The binder, an antibody Fv, covers a surface of the Excinuclease ABC-like protein made up of several strands, the side of a helix and acidic loops near the C-terminus.

Target sequence: MYFTYIIRCKDDSLYTGYTSNIVRRMNEHKLGINSKYTRAKGFEKLEVYFVTNTKSNAMKLEYYIKKLTRNKKLSIIKNPSILINLIDNKEDYIIGKEIEQLT

Starting binder: VH: QVQLVQSGAEVKKPGASVKVSCKASGYTFTQGTMNWVRQATGQGLEWMGWMALGSNVKGYAQKFQGRVTMTRNTSISTAYMELSSLRSEDTAVYYCARGESSDGYYVGGGLEVWGQGTTVTVSS VL: QSVLTQPPSVSAAPGQKVTISCSGSSSDLAWLDMYWYQQLPGTAPKLLIYSNNKRPSGIPDRFSGSKSGTSATLGITGLQTGDEADYYCGTRDLSINYAAVFGGGTKLTVL

The two are predicted to dock like this:
Amino acid sequence: MYFTYIIRCKDDSLYTGYTSNIVRRMNEHKLGINSKYTRAKGFEKLEVYFVTNTKSNAMKLEYYIKKLTRNKKLSIIKNPSILINLIDNKEDYIIGKEIEQLT
Amino acid sequence: QVQLVQSGAEVKKPGASVKVSCKASGYTFTQGTMNWVRQATGQGLEWMGWMALGSNVKGYAQKFQGRVTMTRNTSISTAYMELSSLRSEDTAVYYCARGESSDGYYVGGGLEVWGQGTTVTVSS
Amino acid sequence: QSVLTQPPSVSAAPGQKVTISCSGSSSDLAWLDMYWYQQLPGTAPKLLIYSNNKRPSGIPDRFSGSKSGTSATLGITGLQTGDEADYYCGTRDLSINYAAVFGGGTKLTVL
Repeated sequence: MYFTYIIRCKDDSLYTGYTSNIVRRMNEHKLGINSKYTRAKGFEKLEVYFVTNTKSNAMKLEYYIKKLTRNKKLSIIKNPSILINLIDNKEDYIIGKEIEQLT
Repeated sequence: QVQLVQSGAEVKKPGASVKVSCKASGYTFTQGTMNWVRQATGQGLEWMGWMALGSNVKGYAQKFQGRVTMTRNTSISTAYMELSSLRSEDTAVYYCARGESSDGYYVGGGLEVWGQGTTVTVSS
Repeated sequence: QSVLTQPPSVSAAPGQKVTISCSGSSSDLAWLDMYWYQQLPGTAPKLLIYSNNKRPSGIPDRFSGSKSGTSATLGITGLQTGDEADYYCGTRDLSINYAAVFGGGTKLTVL
């Protein structure tokens, strides 16, 4: 199972990635481990993530999100179903829930 | 009113398969996930897997990988769980349970609505 | 893999308070919401507490939940004989296919 995510950094920038383990990856971002981006900018929180069964689907969604404007990314963070309704292959994804954010 | 109504009790021999149905009413069927949970007599709850109802995403418990298949028929608002190569240890009550009631695309959450259960007995 | 440990049984008299503990084996549980289910004899489980401390509509406020780190507690005040049931804590393990993980259950006896 694979995950595509958007995180917010301490400088208010947005970072998009994918992983096979969302909890481990968020801990790595929090600690500045294995990510130059969050080491430099600081991890603030996980804003949204999406679940799929294949690595290829997670990478495709990551690529799609990275091409979006900041305003579109902010809209997706507020209502993640916006992304599902924008993509042609929406049947390959479901929105993740149930991560209590560390402050 | 949200309801999940399951198919009736089954008696099976070892090596057979069983397919349990779960018909939903009172909500948009393609929202959320359907989970399957079983309980042997006097035992705790054992999660078997979930399937998204609005997408093809699914996850099975490793114990059941290769023996379980979860499907849906959206035209009749029905989810299915099929367990193959049945053993006596598979004797249990099988429940369907809806994972999320309010948002159409989420995985996770508590199991908010449960079916009445389907007793499957596997005996020689 | 996450394991949720509950006491096998608890008991208290009618009108009293009882607590049921749920201890998680993994530090990852600090990120995850905890749920509680009530199973009355011969019936399907029912969601009692969601998102650590929230009650679904129709659940009286004498049922309460809390979570601290990887541990959770269900509290029941004003015990009634109708509260005799099995109680399960539960969570989701995102590292293993979003598995629903249940505790072993606690049998509540109202004496």

Every structure here is computed, as is every gain, loss or lack of change; nothing has been measured. Binder residues are marked VH or VL, and unmarked residues are the target's. Numbering runs sequentially along each chain and follows no antibody scheme. Each candidate is built on and compared with the parent, the best design so far.

## Candidate 1

Q: VH G59, in CDR-H2, only grazes target M1. What does VH G59I do?

A: Predicted affinity decreases, and the starting design remains the parent. The complex cannot be modelled reliably, so no contacts explain the loss.

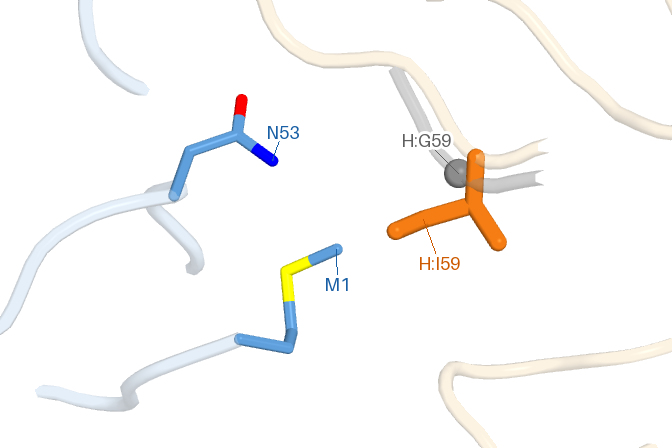
VH G59I beside target M1 and N53, with the old side chain gray, the new one orange and target residues blue. Here and below, any dashes link polar atoms that lie close in one sampled model; the text follows the consensus of the predictions, so the two can differ.

## Candidate 2

Q: VH N56, in CDR-H2, forms a backbone hydrogen bond with target E91. How does VH N56R fare?

A: The modelled interaction gets stronger, and this becomes the parent. Arginine keeps the backbone bond, lies against E91 and forms salt bridges with E91 and D92. A long, positive side chain probably suits this acidic loop.

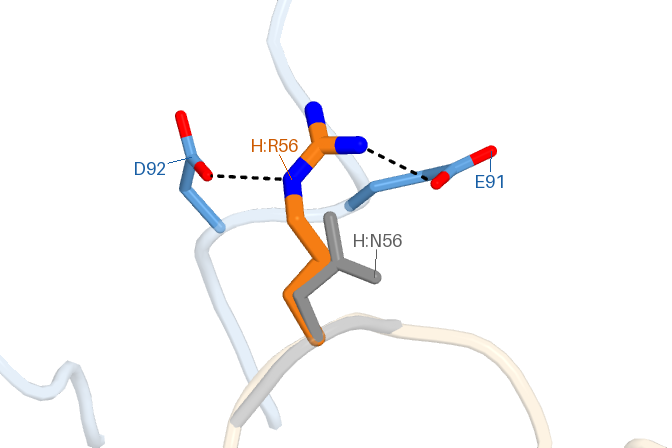
VH N56R with target E91 and D92.

## Candidate 3

Q: VL L94, in CDR-L3, rests against target I22, Y49 and I99. What follows from VL L94W?

A: By the model, this candidate is less likely to bind, and it is dropped. Tryptophan adds contact with V23 and a hydrogen bond to Y49, but VL Y98 loses its bond to the K97 backbone and VH Y105 leaves I84. The bulky ring may disturb the surrounding fit.

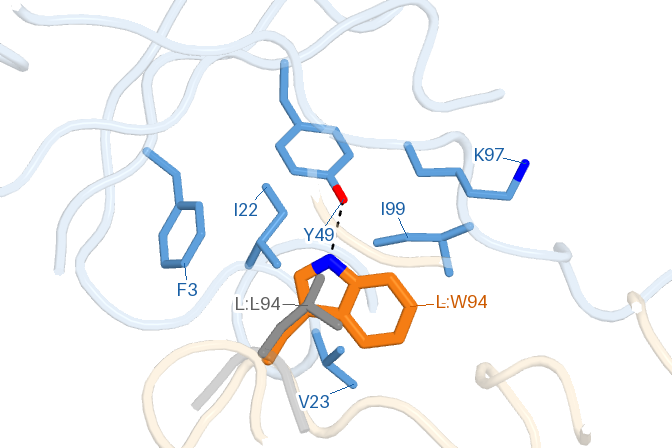
VL L94W among target I22, V23, Y49 and I99.

## Candidate 4

Q: VL D33, in CDR-L1, sits near target E100, which is also negative. What is the effect of VL D33R?

A: Predicted affinity increases, and the substitution is carried forward. Arginine forms a salt bridge with E100, hydrogen-bonds to the K97 backbone and contacts E98, although VH E100 loses its salt bridge to target K97. Relief of charge repulsion is a likely reason for the gain.

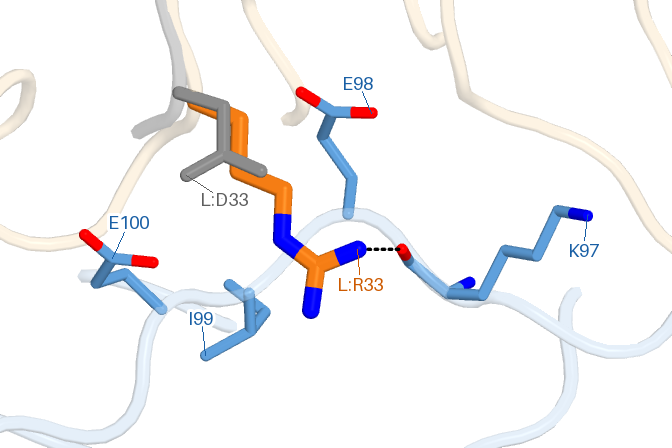
VL D33R along target K97 to E100.

## Candidate 5

Q: The VH K58 backbone bonds to target N53. In CDR-H3, VH Y105 touches S81, I84 and I95 and bonds to N85 and the I95 backbone, while VH Y106 touches I95 and K97. VL Y35 hydrogen-bonds to E98. What about VH K58R + VH Y105V + VH Y106R + VL Y35N?

A: The modelled interaction gets much weaker, so the parent stays. Both arginines preserve the earlier contacts, but VH V105 keeps only its packing against I95, and VL N35 lets go of E98. Lost hydrogen bonds may matter, though no substitution is isolated.

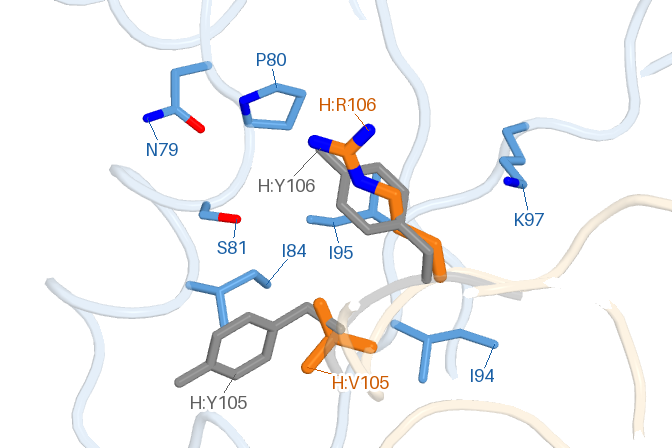
VH Y105V + VH Y106R near target S81, I84, I95 and K97.

## Candidate 6

Q: VH Y105 meets target S81, I84, N85 and I95, whereas VH M34, VL M34 and VL A100 make no lasting target contact. How does VH M34V + VH Y105W + VL M34F + VL A100V compare?

A: It is more likely to bind, by the model, and all four substitutions enter the parent. VH W105 retains only backbone pairing with I95, and VL R33 loses contacts with K97 and E98. Meanwhile, VH W50 reaches I94 and VL R92 gains a salt bridge to E98. The loops may settle differently, but no single substitution can take the credit.

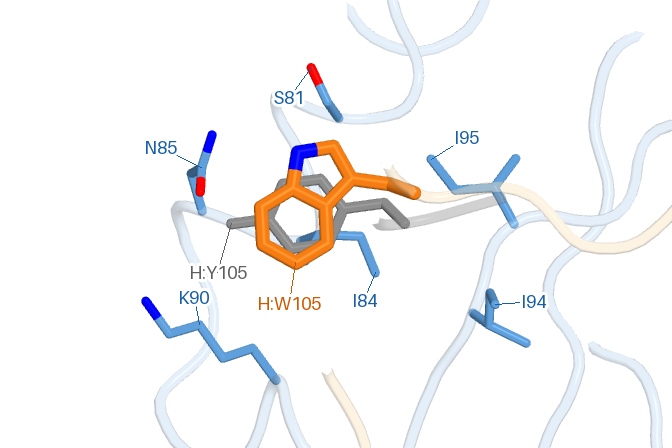
VH Y105W with target S81, I84, N85 and I95.

## Candidate 7

Q: VH S55 bonds to the target's Y93 backbone, and VH Y106 touches I95 and K97. VH V107 pairs with their backbones while contacting V51 and I94. VL W31 covers a patch including V23, M26, K30, F43 and I99. What comes of VH S55M + VH Y106R + VH V107Q + VL W31R?

A: Predicted affinity decreases sharply, and the set is discarded. VH M55 loses the Y93 bond, VH R106 turns to I77, and CDR-H3 loses its backbone pairing with I95 and K97. VL R31 covers less of the patch and puts positive charge near K30. Any of these could contribute.

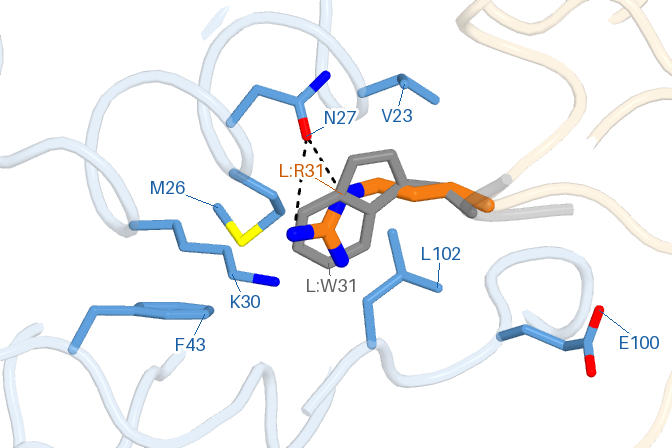
VL W31R facing target V23, M26, N27, K30 and L102.

## Candidate 8

Q: VL L94 now contacts target I22, E98 and I99. What does VL L94Q change?

A: The modelled interaction gets weaker, so leucine stays. Glutamine touches F3, I22 and V23, while VL Y98 loses M1, V51 and its bond to K97. A polar amide probably suits this largely hydrophobic spot less well.

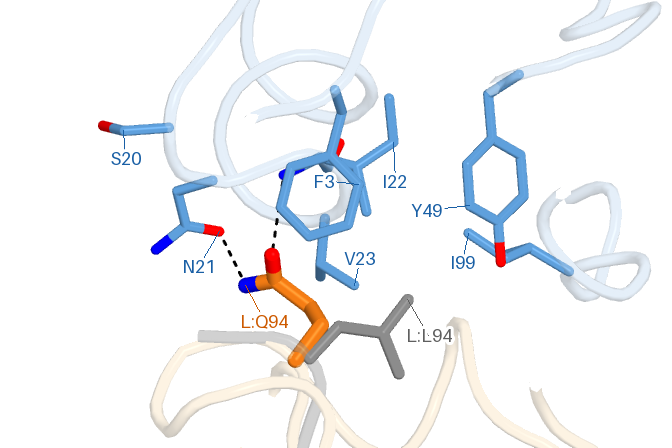
VL L94Q near target F3, I22, V23 and I99.

## Candidate 9

Q: With VL L94 against target I22, E98 and I99, how does VL L94W behave in the present parent?

A: By the model, it is far less likely to bind and is again dropped. Tryptophan touches I22 and V23 but not E98 or I99. VH G109 and VL Y35 also lose contacts with E98, although VL R33 gains a salt bridge there. Excess bulk again seems plausible.

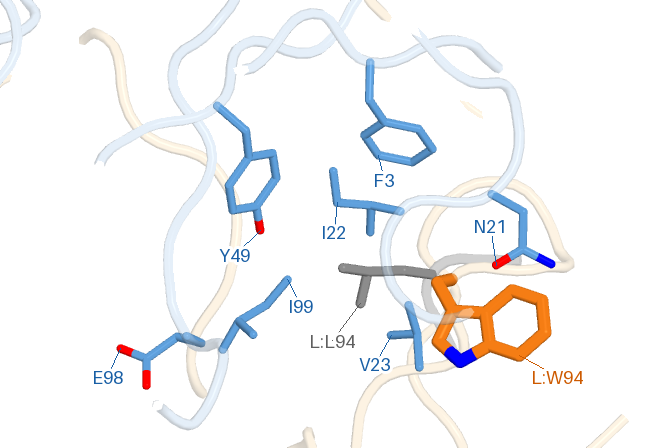
VL L94W with target I22, V23, E98 and I99.

## Candidate 10

Q: VH Y106 lies against target I95 and K97. What happens with VH Y106T?

A: Predicted affinity is about the same, and the parent is retained. Threonine touches the same residues, suggesting that the aromatic ring is dispensable.

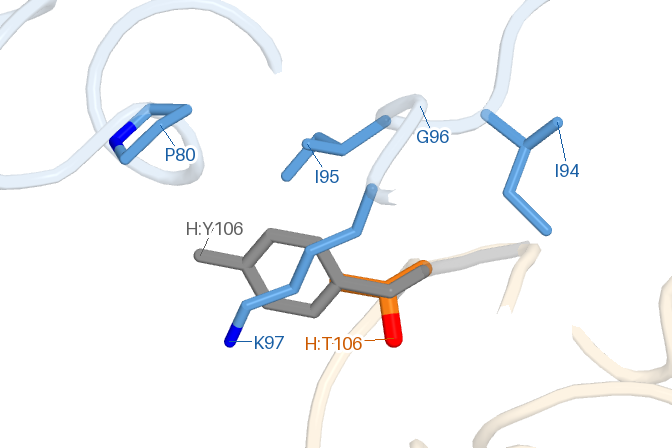
VH Y106T beside target I95, G96 and K97.

## Candidate 11

Q: VH G32 brushes target I94, VH R56 forms salt bridges with E91 and D92, the VH K58 backbone bonds to N53, and VL Y35 contacts E98. How does VH G32M + VH R56W + VH K58S + VL Y35K fare?

A: The modelled interaction gets far weaker, and none is kept. VH M32 makes no stable contact, VH S58 preserves the N53 bond, and VL K35 forms a salt bridge with E98. VH W56 still meets E91 but cannot form salt bridges, a plausible cost that this combination does not isolate.

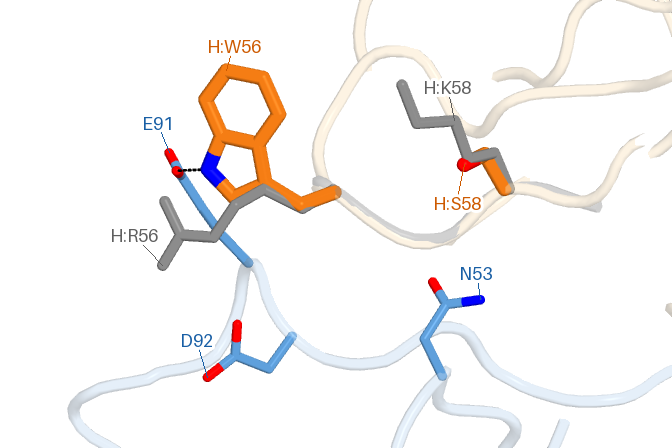
VH R56W + VH K58S with target N53, E91 and D92.

## Candidate 12

Q: VL Y98, in CDR-L3, touches target M1, F3, Y49, V51 and E98 and hydrogen-bonds to Y49 and the K97 backbone. What does VL Y98I do?

A: The candidate is about as likely to bind, by the model, so the parent stands. Isoleucine keeps M1, F3 and V51 without the hydrogen bonds. Hydrophobic contact may be enough, or new contacts elsewhere, such as VL N97 with M1, may compensate.

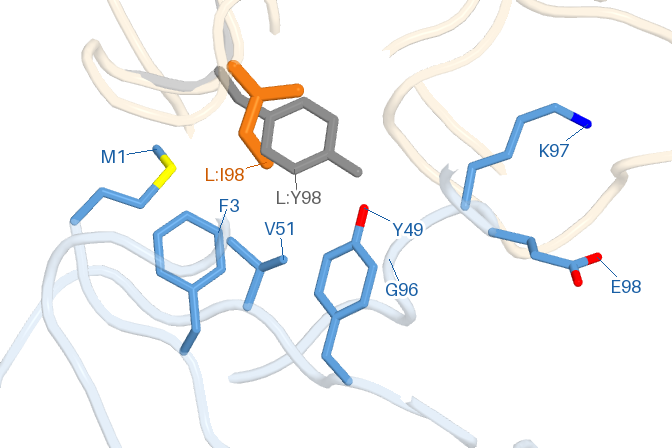
VL Y98I among target M1, F3, Y49 and V51.

## Candidate 13

Q: VH G59 skims target M1, VH V107 contacts V51, I94, I95 and K97, and the VH G109 backbone bonds to E98. VL Y98 covers the patch around F3 and Y49. What results from VH G59R + VH V107I + VH G109D + VL Y98M?

A: There is a large decrease in predicted affinity, and the parent stays. VH R59 gains a bond to N53, but VH I107 loses V51 and the K97 pairing, VH D109 brings negative charge near E98, and VL M98 lacks tyrosine's hydrogen bonds. Repulsion and poorer strand pairing may both contribute.

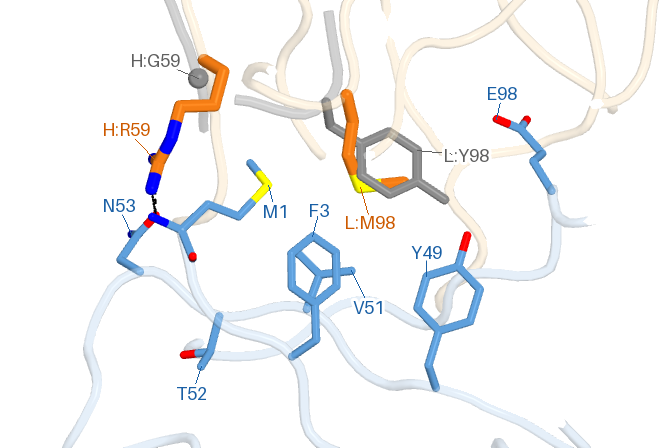
VL Y98M + VH G59R near target M1, F3, Y49, V51 and N53.

## Candidate 14

Q: VH V34 has no stable target contact, VH W105 pairs with the I95 backbone, VL R33 lightly touches K97 to E100, and VL L94 contacts I22, E98 and I99. What about VH V34M + VH W105Y + VL R33Y + VL L94P?

A: The modelled interaction gets weaker, and the set is dropped. VH Y105 regains I84 and N85, VL Y33 meets E98 and E100, and VL P94 trades I99 for F3. With VL R33 replaced and the salt bridge from VL R92 to E98 lost, poorer charge matching is one possible cause.

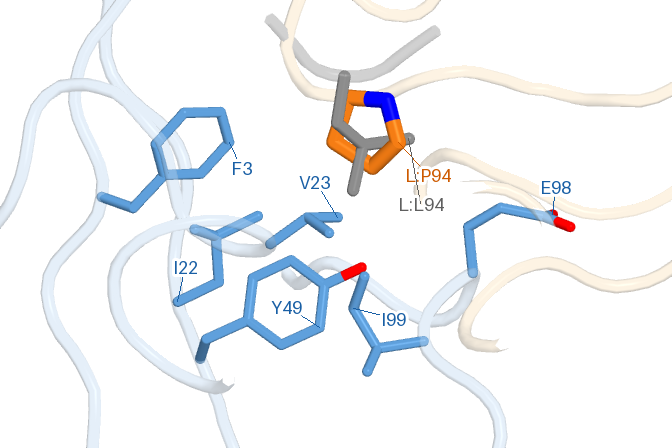
VL L94P with target F3, I22, E98 and I99.

## Candidate 15

Q: VH V107 rests against target V51 and I94 and pairs with the backbone of I95 and K97. What is the effect of VH V107E?

A: Binding becomes much less likely in the model, so valine stays. Glutamate keeps the backbone pairing and I94 but loses V51. Placing a charge on this hydrophobic patch is probably costly.

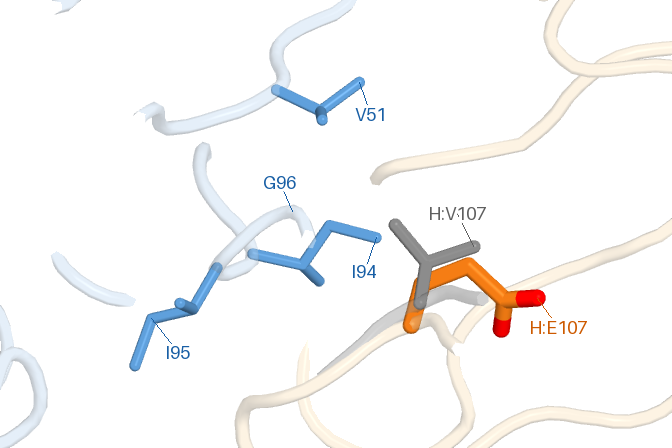
VH V107E beside target V51, I94 and I95.

## Candidate 16

Q: VH W50, in CDR-H2, contacts target M1 and I94. How does VH W50L compare?

A: Predicted affinity decreases steeply, and tryptophan is kept. Leucine hardly reaches M1 and misses I94, while VH V57 loses T52. The large ring seems to fill space that leucine cannot.

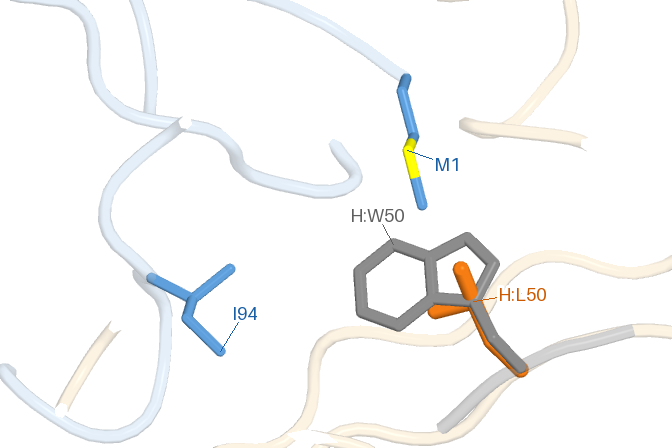
VH W50L with target M1 and I94.

## Candidate 17

Q: VH S55 meets target E91 and Y93, VL W31 covers the helix around M26, VL Y35 bonds to E98, and VL Y98 lies over F3 and Y49. What follows from VH S55Y + VL W31F + VL Y35N + VL Y98W?

A: The modelled interaction gets much weaker, and the parent is unchanged. No dependable arrangement of the complex emerges, leaving the cause unresolved.

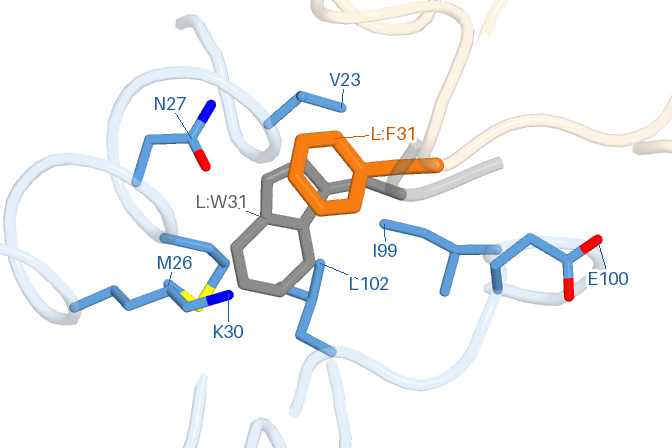
VL W31F near target V23, M26, N27 and K30.

## Candidate 18

Q: VH S55 touches target E91 and hydrogen-bonds to the Y93 backbone. What does VH S55A do?

A: Predicted affinity holds roughly steady, and the parent is retained. Alanine keeps the E91 contact without the hydrogen bond, which therefore seems to add little.

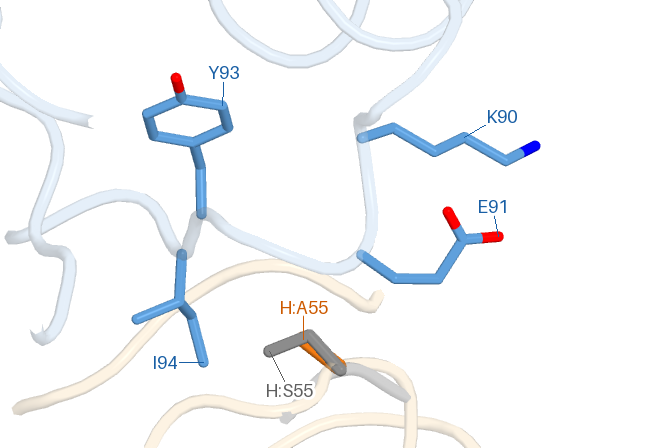
VH S55A beside target E91, Y93 and I94.

## The resulting design

The best design is candidate 6, which carries VH M34V + VH N56R + VH Y105W + VL D33R + VL M34F + VL A100V relative to the start. It is far more likely to bind than the starting design, by the model, and its interface is predicted with confidence.

Final binder: VH: QVQLVQSGAEVKKPGASVKVSCKASGYTFTQGTVNWVRQATGQGLEWMGWMALGSRVKGYAQKFQGRVTMTRNTSISTAYMELSSLRSEDTAVYYCARGESSDGWYVGGGLEVWGQGTTVTVSS VL: QSVLTQPPSVSAAPGQKVTISCSGSSSDLAWLRFYWYQQLPGTAPKLLIYSNNKRPSGIPDRFSGSKSGTSATLGITGLQTGDEADYYCGTRDLSINYAVVFGGGTKLTVL

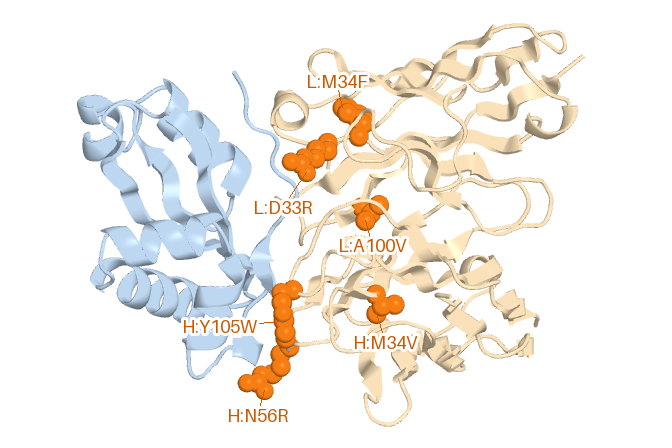
The whole final complex, with the target pale blue, the binder pale orange and side chains that differ from the start as orange spheres.

## What the predictions favor

Near the target's acidic loops, the predictions favor positive charge. Arginine at VH 56, facing E91 and D92, and at VL 33, near E98 and E100, each helps as a single substitution, although the latter's direct contacts later fade. VL K67 and VL R92 supply salt bridges to E100 and E98 in the final model.

On the hydrophobic surfaces, they favor nonpolar side chains of matching size: tryptophan at VH 50 against M1 and I94, leucine at VL 94 against I22 and I99, and valine at VH 107 against V51 and I94, where CDR-H3 pairs with the target backbone. VL W31 on the helix and VL Y35 at E98 also look worth keeping, though they change only in combinations. There is more freedom at VH 55, VH 106 and VL 98, which tolerate alanine, threonine and isoleucine respectively.

The predictions argue against glutamate at VH 107, leucine at VH 50, isoleucine at VH 59, and tryptophan or glutamine at VL 94. Negative charge close to E98 or E100 is probably best avoided too, as is disrupting the backbone pairing with I95 and K97.